# Designing a minibinder for UPF0201 protein EU530_06060

The target is UPF0201 protein EU530_06060, from a Candidatus Lokiarchaeota archaeon.

Target sequence: MIKIELKVEVNPTEEPEKIIKVLKNFAEIDQDKIIIDTISDNYYLYTTTVEGRGSLQSLFSGLRSQRTVESARKHLMGKRREKNVSFMLNKQALFMNKFHFCHSPEESPMGPVWVRIESEDITRVLEYLVPHTIKGKPQEVNYLPE

Starting binder sequence: SEEELEEELDDLEWEAEVALRVLERKIDEAFEAIKNGKDAEEAIEELFNDPIFQKYYSIMKRYNELKAQ

Predicted starting complex, target first:
Amino acid sequence: MIKIELKVEVNPTEEPEKIIKVLKNFAEIDQDKIIIDTISDNYYLYTTTVEGRGSLQSLFSGLRSQRTVESARKHLMGKRREKNVSFMLNKQALFMNKFHFCHSPEESPMGPVWVRIESEDITRVLEYLVPHTIKGKPQEVNYLPE
Amino acid sequence: SEEELEEELDDLEWEAEVALRVLERKIDEAFEAIKNGKDAEEAIEELFNDPIFQKYYSIMKRYNELKAQ
Repeated sequence: MIKIELKVEVNPTEEPEKIIKVLKNFAEIDQDKIIIDTISDNYYLYTTTVEGRGSLQSLFSGLRSQRTVESARKHLMGKRREKNVSFMLNKQALFMNKFHFCHSPEESPMGPVWVRIESEDITRVLEYLVPHTIKGKPQEVNYLPE
Repeated sequence: SEEELEEELDDLEWEAEVALRVLERKIDEAFEAIKNGKDAEEAIEELFNDPIFQKYYSIMKRYNELKAQ
């Protein structure tokens, strides 16, 4: 089972509704199941978990429409662990429905969106999401990861 | 098992990375309060009692215990 955990800061100067939109641009979430940790007055950490290949659909499509599959492959394969991969997305880019990877939290003003994808076969998931490219064209795999 | 240990270490690293980002904000706030005249010992005590600090400490303690095996 593919499981995805999302974490994002809600800073005092940010509107919570816009941060909810950021999360919704990643995947279909249940807003009522968002875990809210209060860091200090008007400063929160939102955590939510989504499951299944369908929760990768926006990322899958976004990388292809942006023509960034090759660079995303290099980034994600370099961060792969045995059963997971963790990465950061620029929060403001994701608000605009763009997927932009961060190499450090400071690259995303007011913090990134932290993403962890878990799978019993993470390599199979990553080959589906970010396959090899030829002249920038993804060489799509012939399977669907579970 | 070795696989279960690696998974727990990965989970702890993930949680630690996020917790550390948040903790850095709390540390900055404590130093700013000291610059503005708050007693340093009081500010440090409040930081150590903060739930975010305690969470980070427990994560790192568990991580180090597992790494020492």

All structures and binding outcomes here are computed predictions, and none has been measured.

## E17R

With E17R engineered into the binder, the target is predicted to find it an essentially unchanged partner. E17, on the binder's first helix, only grazes the target's M88 and W114. Arginine brings a positive charge near the target's K79, apparently at little cost. The starting design remains the parent sequence, the best so far and the basis for the next substitution.

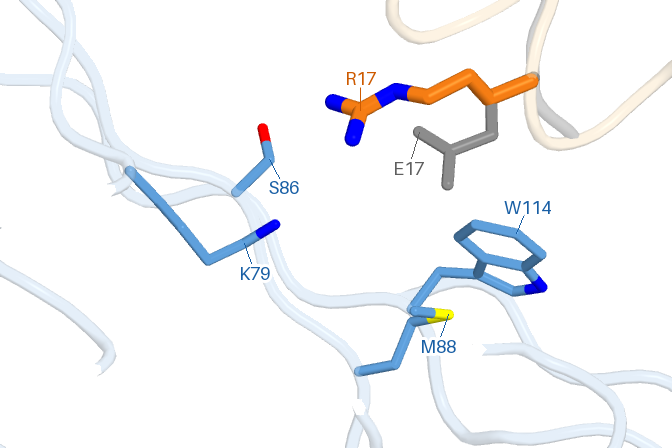
E17R near the target's K79, S86, M88 and W114, with the old side chain in gray, the new one in orange and target residues in blue. Each close-up shows one of several predicted models, with close polar atoms joined by dashes; the text goes by what most predictions agree on, which may be fewer bonds.

## R25H

For R25H, the predicted result is a gain in binding over the parent sequence. Farther along the first helix, R25 hydrogen-bonds to the target's N11 and rests against Y43. Histidine stays against Y43 and hydrogen-bonds to it and to the target's E9, while binder E29 gains a hydrogen bond to target S40. A compact ring may suit this tyrosine better than a long, flexible arginine does. R25H is carried forward.

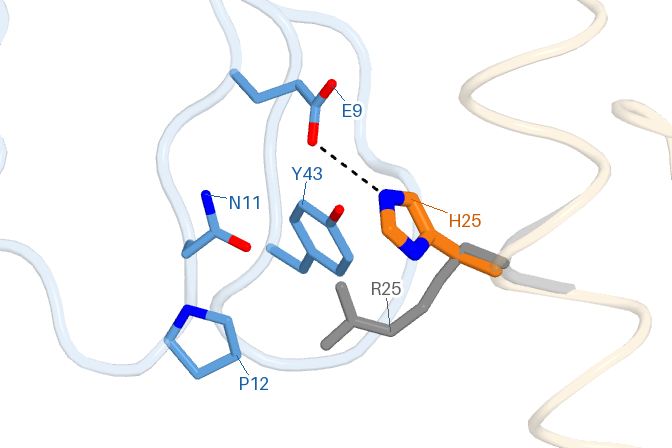
R25H with the target's E9, N11, P12 and Y43.

## V22L

What V22L does to modelled binding is improve it. Binder V22 lies against the target's I39, and leucine keeps that contact while also reaching target E9. The extra carbon probably fills space that valine leaves open over the target's strands. V22L joins R25H in the parent sequence.

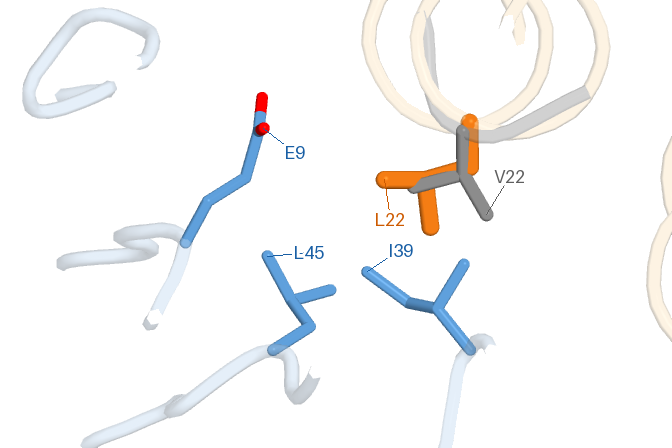
V22L with the target's E9, I39 and L45.

## I52D

For I52D, the model expects binding to fall sharply. I52 reaches from the binder's third helix to the target's I39, which aspartate hardly touches. Binder E29 also loses its hydrogen bond to target S40. A carboxylate is costly to shield from water, so it probably suits this nonpolar spot poorly, and it may also disturb the binder's own helices. I52 stays.

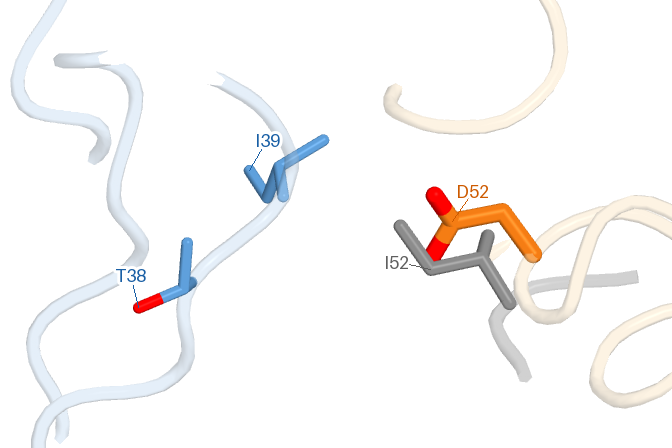
I52D beside the target's T38 and I39.

## E15R/V18Q

Introduced together, E15R/V18Q give a lower predicted affinity. In mid-helix, binder E15 forms a salt bridge with target K7, though it also sits near the like-charged E5; arginine finds no lasting partner. Binder V18 nestles among the target's K7, L45 and W114, whereas polar glutamine keeps only W114. Binder E3 also lets go of target K83. Either substitution could be responsible, and neither is kept.

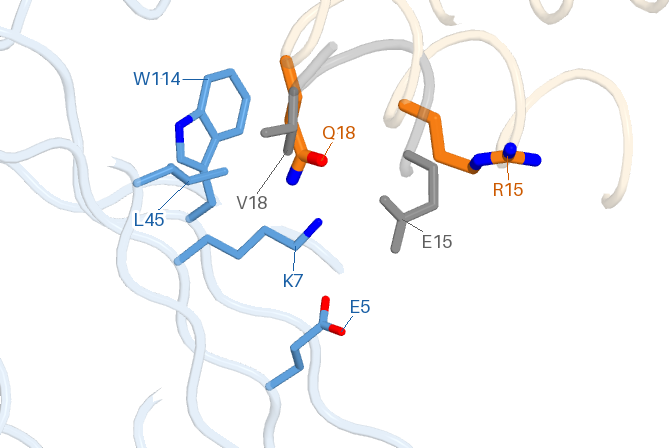
E15R/V18Q with the target's E5, K7, L45 and W114.

## E17D

If the binder carries E17D, the target should find it much the same partner, according to the model. In the current parent sequence, E17 leans on the target's W114, and the shorter aspartate does too. Binder D11 stops packing against target R116 without evident cost. The parent sequence keeps E17.

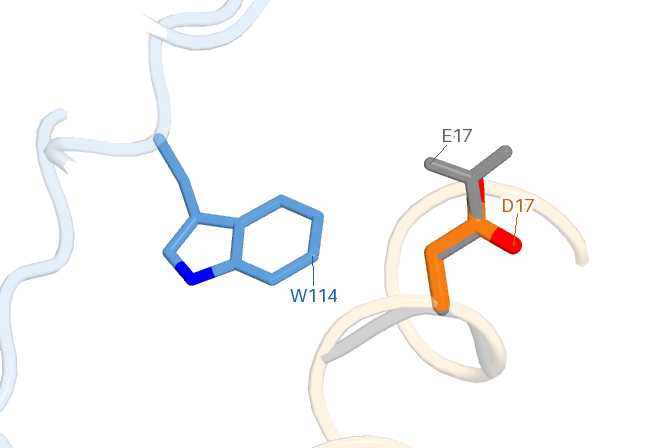
E17D next to the target's W114.

## E7L

Predicted binding for E7L comes out level with the parent sequence. Near the start of the first helix, E7 lies along the target's K83 and pairs with its charge. Leucine preserves the packing but cannot form the salt bridge, which suggests that this ion pair is dispensable. Binder I52 also slips off target I39, so that contact alone hardly explains the result for I52D. E7L is not adopted.

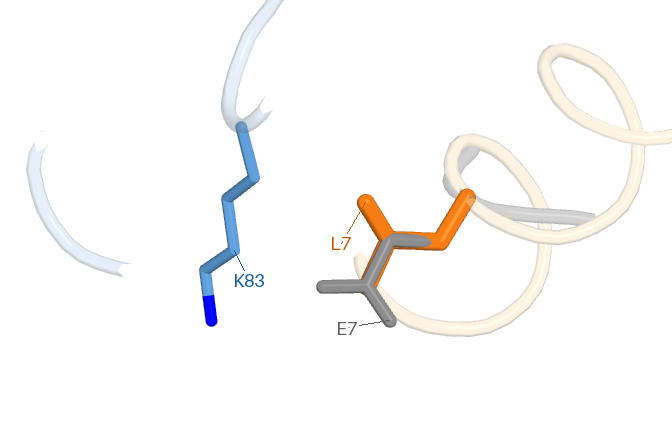
E7L next to the target's K83.

## W14N

What W14N does to predicted binding is reduce it greatly. Binder W14 spreads its rings across the target's K7, S86, W114, V115 and R116, bridging neighboring strands. Asparagine offers a hydrogen bond to S86 but gives up all that packing. The likely lesson is that this site needs a broad nonpolar surface, which a small polar group cannot replace. W14 is retained.

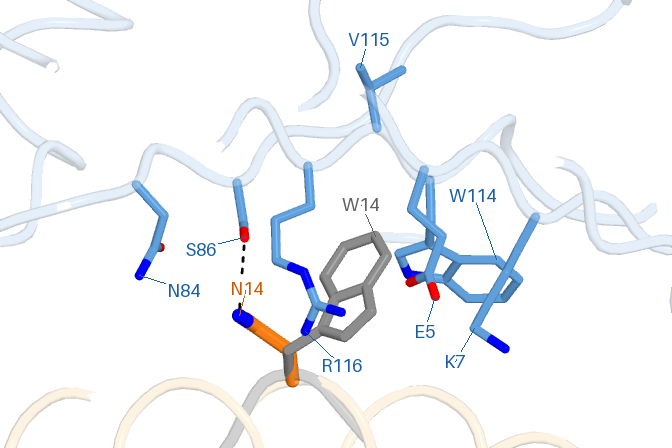
W14N among the target's E5, K7, N84, S86, W114, V115 and R116.

## R21S

For R21S, the model expects binding to drop. Binder R21 lies against the target's E9 and W114 and forms a salt bridge with E9. Serine touches the target's P105 and W114 but has neither the reach nor the charge to pair with E9, a plausible cause of the loss. Binder E29 and I52 also lose their contacts with target S40 and I39, respectively. The substitution is dropped.

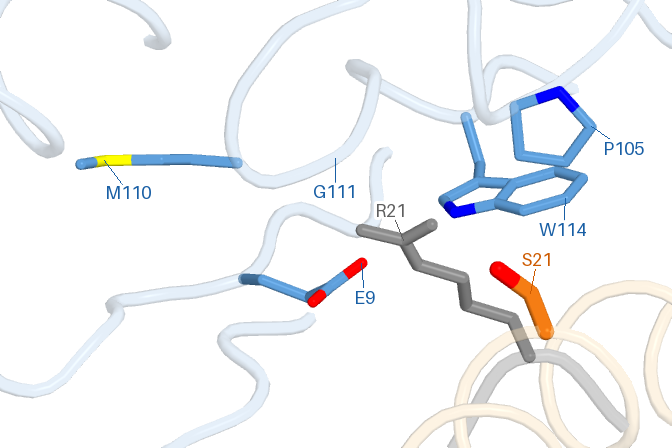
R21S with the target's E9, P105, M110, G111 and W114.

## D10Y

Placed in the binder, D10Y compromises the computed affinity. Binder D10 forms a salt bridge with R81, on a target loop, and a hydrogen bond with target N84. Tyrosine packs against both and hydrogen-bonds to target S86, yet the ion pair is gone, and binder E3 and D11 lose some packing. Added surface seems a poor trade for a well-placed negative charge, and D10 stays.

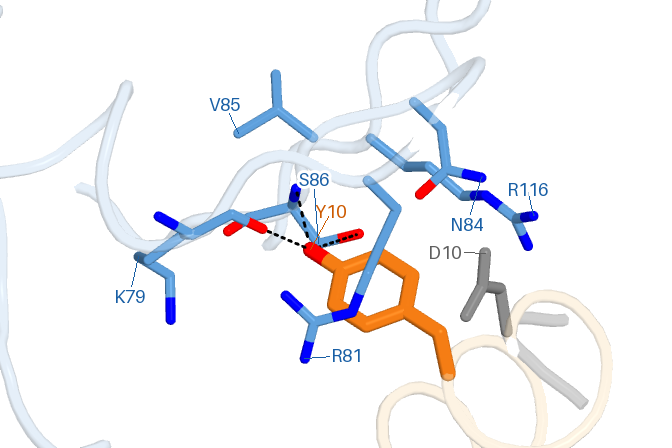
D10Y with the target's K79, R81, N84, V85, S86 and R116.

## D11E/E15A

With D11E/E15A built in, the target is expected to find the binder an equivalent partner. Glutamate at binder position 11 still touches target R116 and remains near the like-charged E118, but lacks aspartate's salt bridge to R116. Alanine at 15 removes both the attraction to target K7 and the repulsion from E5, which may offset each other. Binder E7 trades its salt bridge for hydrogen bonds to target N84 and the K83 backbone. The parent sequence is unchanged.

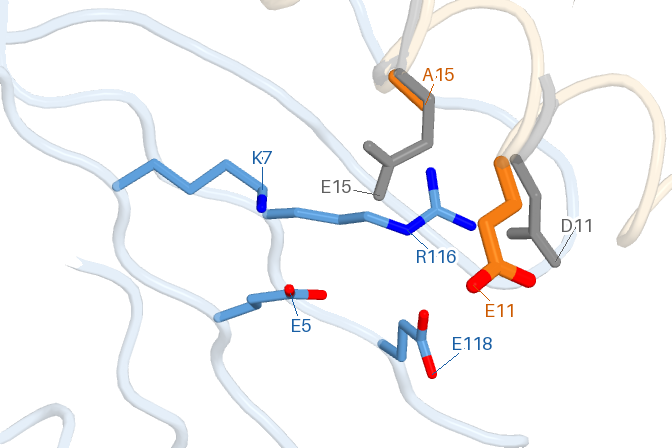
D11E/E15A with the target's E5, K7, R116 and E118.

## V18Y/K26L

For V18Y/K26L, the computed result is a large loss of binding relative to the parent sequence. Tyrosine at binder position 18 touches the same target residues as valine, K7, L45 and W114, but may be too bulky for the space. Leucine at 26 rests on target I39 and forfeits lysine's hydrogen bond to that residue's backbone. Far along the helix, binder E3 detaches from target K83. The causes cannot be separated, and both substitutions are discarded.

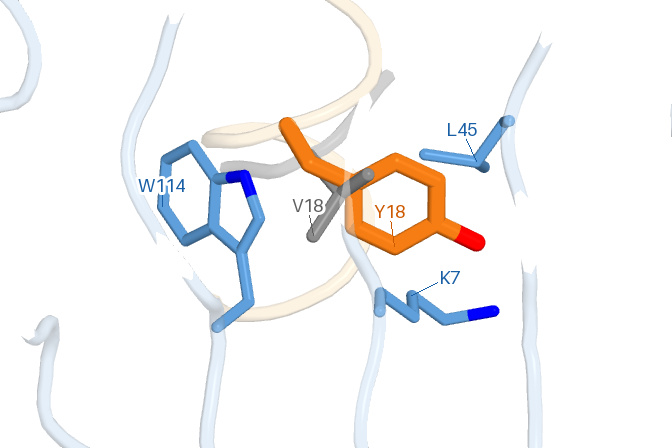
V18Y with the target's K7, L45 and W114.

## D10A/E13K

What D10A/E13K does to modelled binding is weaken it severely. Binder D10 and E13 both form salt bridges with the target's R81. Alanine still touches R81 but loses the charge pairing and the hydrogen bond to target N84, while lysine makes no stable contact. Binder E3 again leaves target K83. Together with D10Y, this suggests that R81 favors acidic neighbors, although the share due to E13K is unknown. Both acids stay.

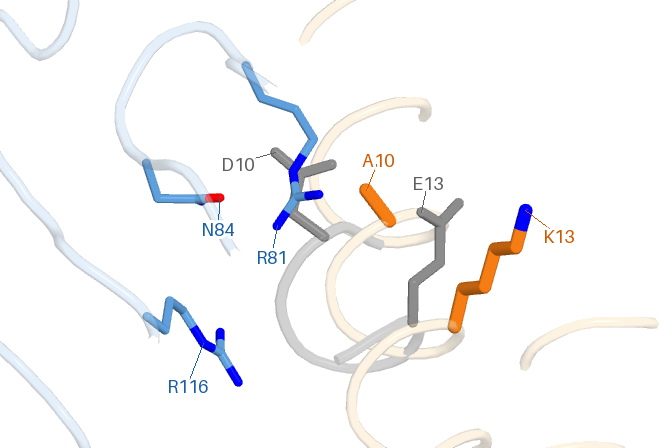
D10A/E13K with the target's R81, N84 and R116.

## R21K/E29S

For R21K/E29S, the model expects binding to hold. Lysine at binder position 21 preserves the salt bridge to target E9 and touches P105 and W114. Serine touched those same residues and fared worse, which points to the value of a long, positive side chain. Binder S29 loses glutamate's hydrogen bond to target S40, and binder H25 loses its bonds to target E9 and Y43, so these interactions appear optional. Neither substitution is carried forward.

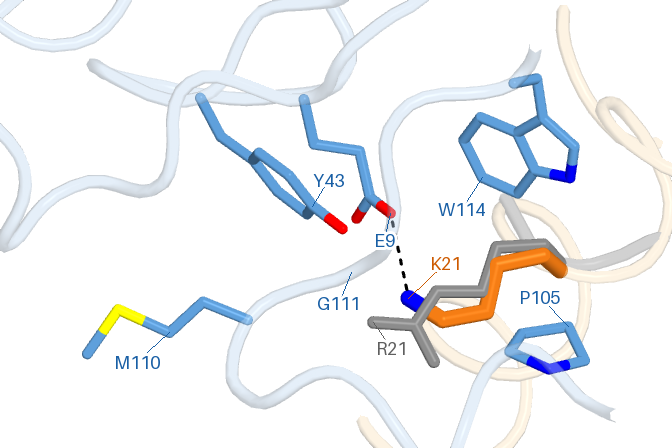
R21K with the target's E9, Y43, P105, M110, G111 and W114.

## E17Q

Introduced into the binder, E17Q leaves the predicted affinity about where it was. Glutamine leans on the target's W114 just as glutamate does, but without a charge. With arginine and aspartate also tolerated, charge at binder position 17 seems to matter little. The parent sequence stands.

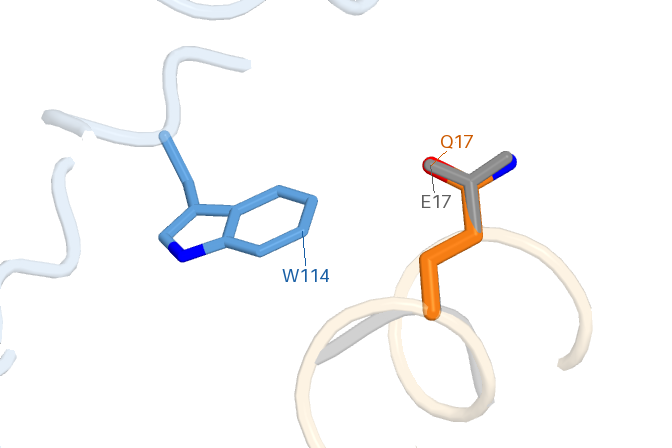
E17Q next to the target's W114.

## E7H

If E7H is engineered in, the target is predicted to find the binder neither a tighter nor a looser partner. Histidine gives up both the packing and the salt bridge with target K83, and only brushes the target's R116 and E118. This supports the inference from E7L that binder position 7 contributes little. E7 remains.

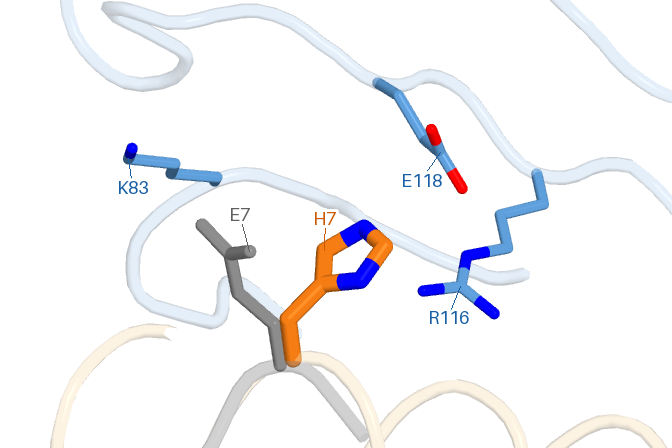
E7H with the target's K83, R116 and E118.

## V18K/K26V

Modelled binding for V18K/K26V falls far below that of the parent sequence. Lysine at binder position 18 loses target L45 and puts a positive charge beside target K7. Valine at 26 scarcely reaches target I39 and lacks the hydrogen bond to its backbone. The whole binder shifts, with its W14 picking up target F87 and M88 and its E3 leaving target K83. Repulsion and the lost bond may both contribute, and neither substitution is kept.

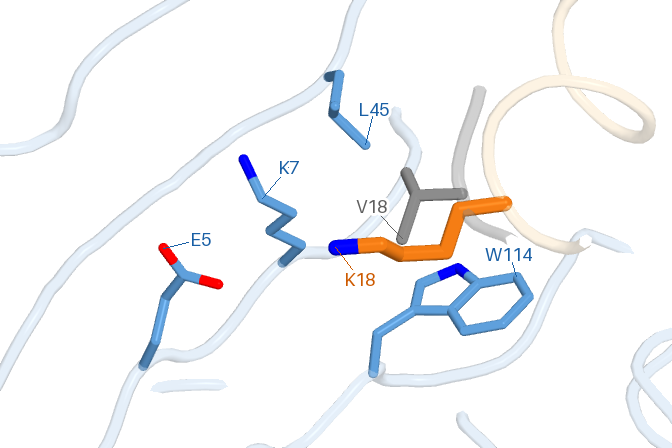
V18K with the target's E5, K7, L45 and W114.

## E7S/E15W

What E7S/E15W does to predicted binding is reduce it. Neither new side chain holds a steady contact, so the binder's salt bridges from these positions to target K83 and K7 disappear. Earlier designs tolerate losing each one, so the contacts do not fully explain this result. The combined loss or tryptophan's bulk might matter. The parent sequence is retained.

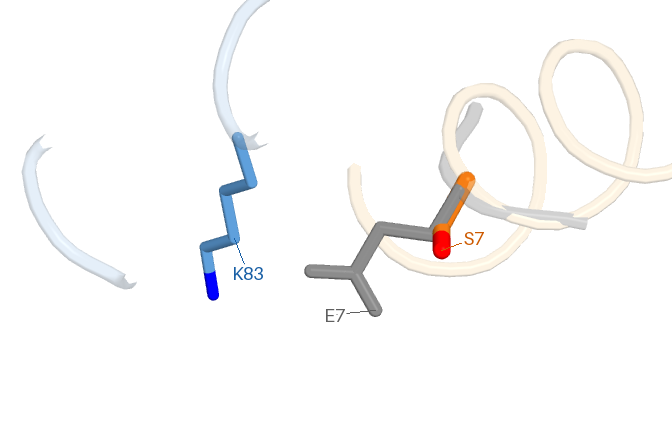
E7S next to the target's K83.

## W14F/I52V

For W14F/I52V, the model expects binding to rise. Phenylalanine at binder position 14 covers the same target residues as tryptophan: K7, S86, W114, V115 and R116. Valine at 52 keeps the contact with target I39, and binder D10 gains packing against target N84. Unlike asparagine and aspartate at these positions, both substitutions preserve nonpolar character. Slightly smaller side chains may seat the binder better, but the contacts do not reveal which one helps. Both are carried forward.

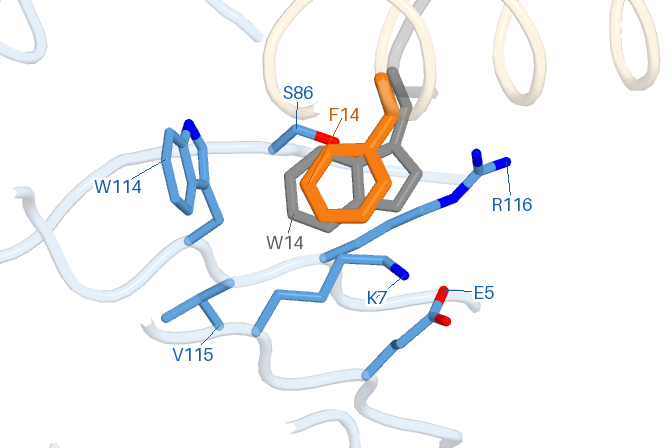
W14F among the target's E5, K7, S86, W114, V115 and R116.

## What this target wants from a binder

The best design overall is W14F/V22L/R25H/I52V. It is predicted to bind far better than the starting design, with a confidently modelled interface.

Final binder sequence: SEEELEEELDDLEFEAEVALRLLEHKIDEAFEAIKNGKDAEEAIEELFNDPVFQKYYSIMKRYNELKAQ

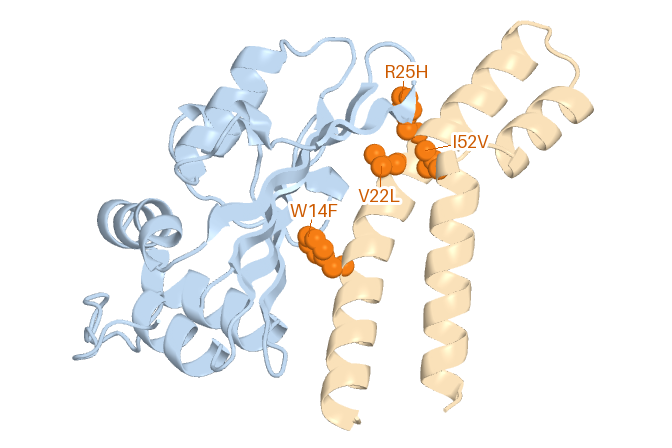
The final complex, with the target in pale blue, the binder in pale orange and the side chains that differ from the start as orange spheres.

The predictions favor a helix that lays a nonpolar stripe across the target's strands. Binder position 14 wants an aromatic ring against target W114 and its neighbors. Position 18 appears to suit a compact nonpolar residue such as valine, although every alternative comes with another substitution. Leucine at 22 reaches the target's E9, I39 and, in the final design, L45, while valine or isoleucine at 52 meets I39 from the third helix. Histidine at 25 is favored against target Y43, apparently without needing its hydrogen bonds, which the final design lacks.

Around this stripe, the predictions favor selected charges: aspartate at binder position 10, probably supported by glutamate at 13, facing target R81, and arginine or lysine at 21 facing target E9. Lysine at binder position 26, which hydrogen-bonds to the target's I39 backbone, is worth keeping, though its role is never isolated. Binder positions 7 and 17 tolerate varied single substitutions, so a visible contact is not always an important one.

The changes to avoid, by these predictions, are a small polar residue at binder position 14, an acid at 52, and loss of the charge at 10 or 21. Polar, charged or bulky residues at 18 also look risky.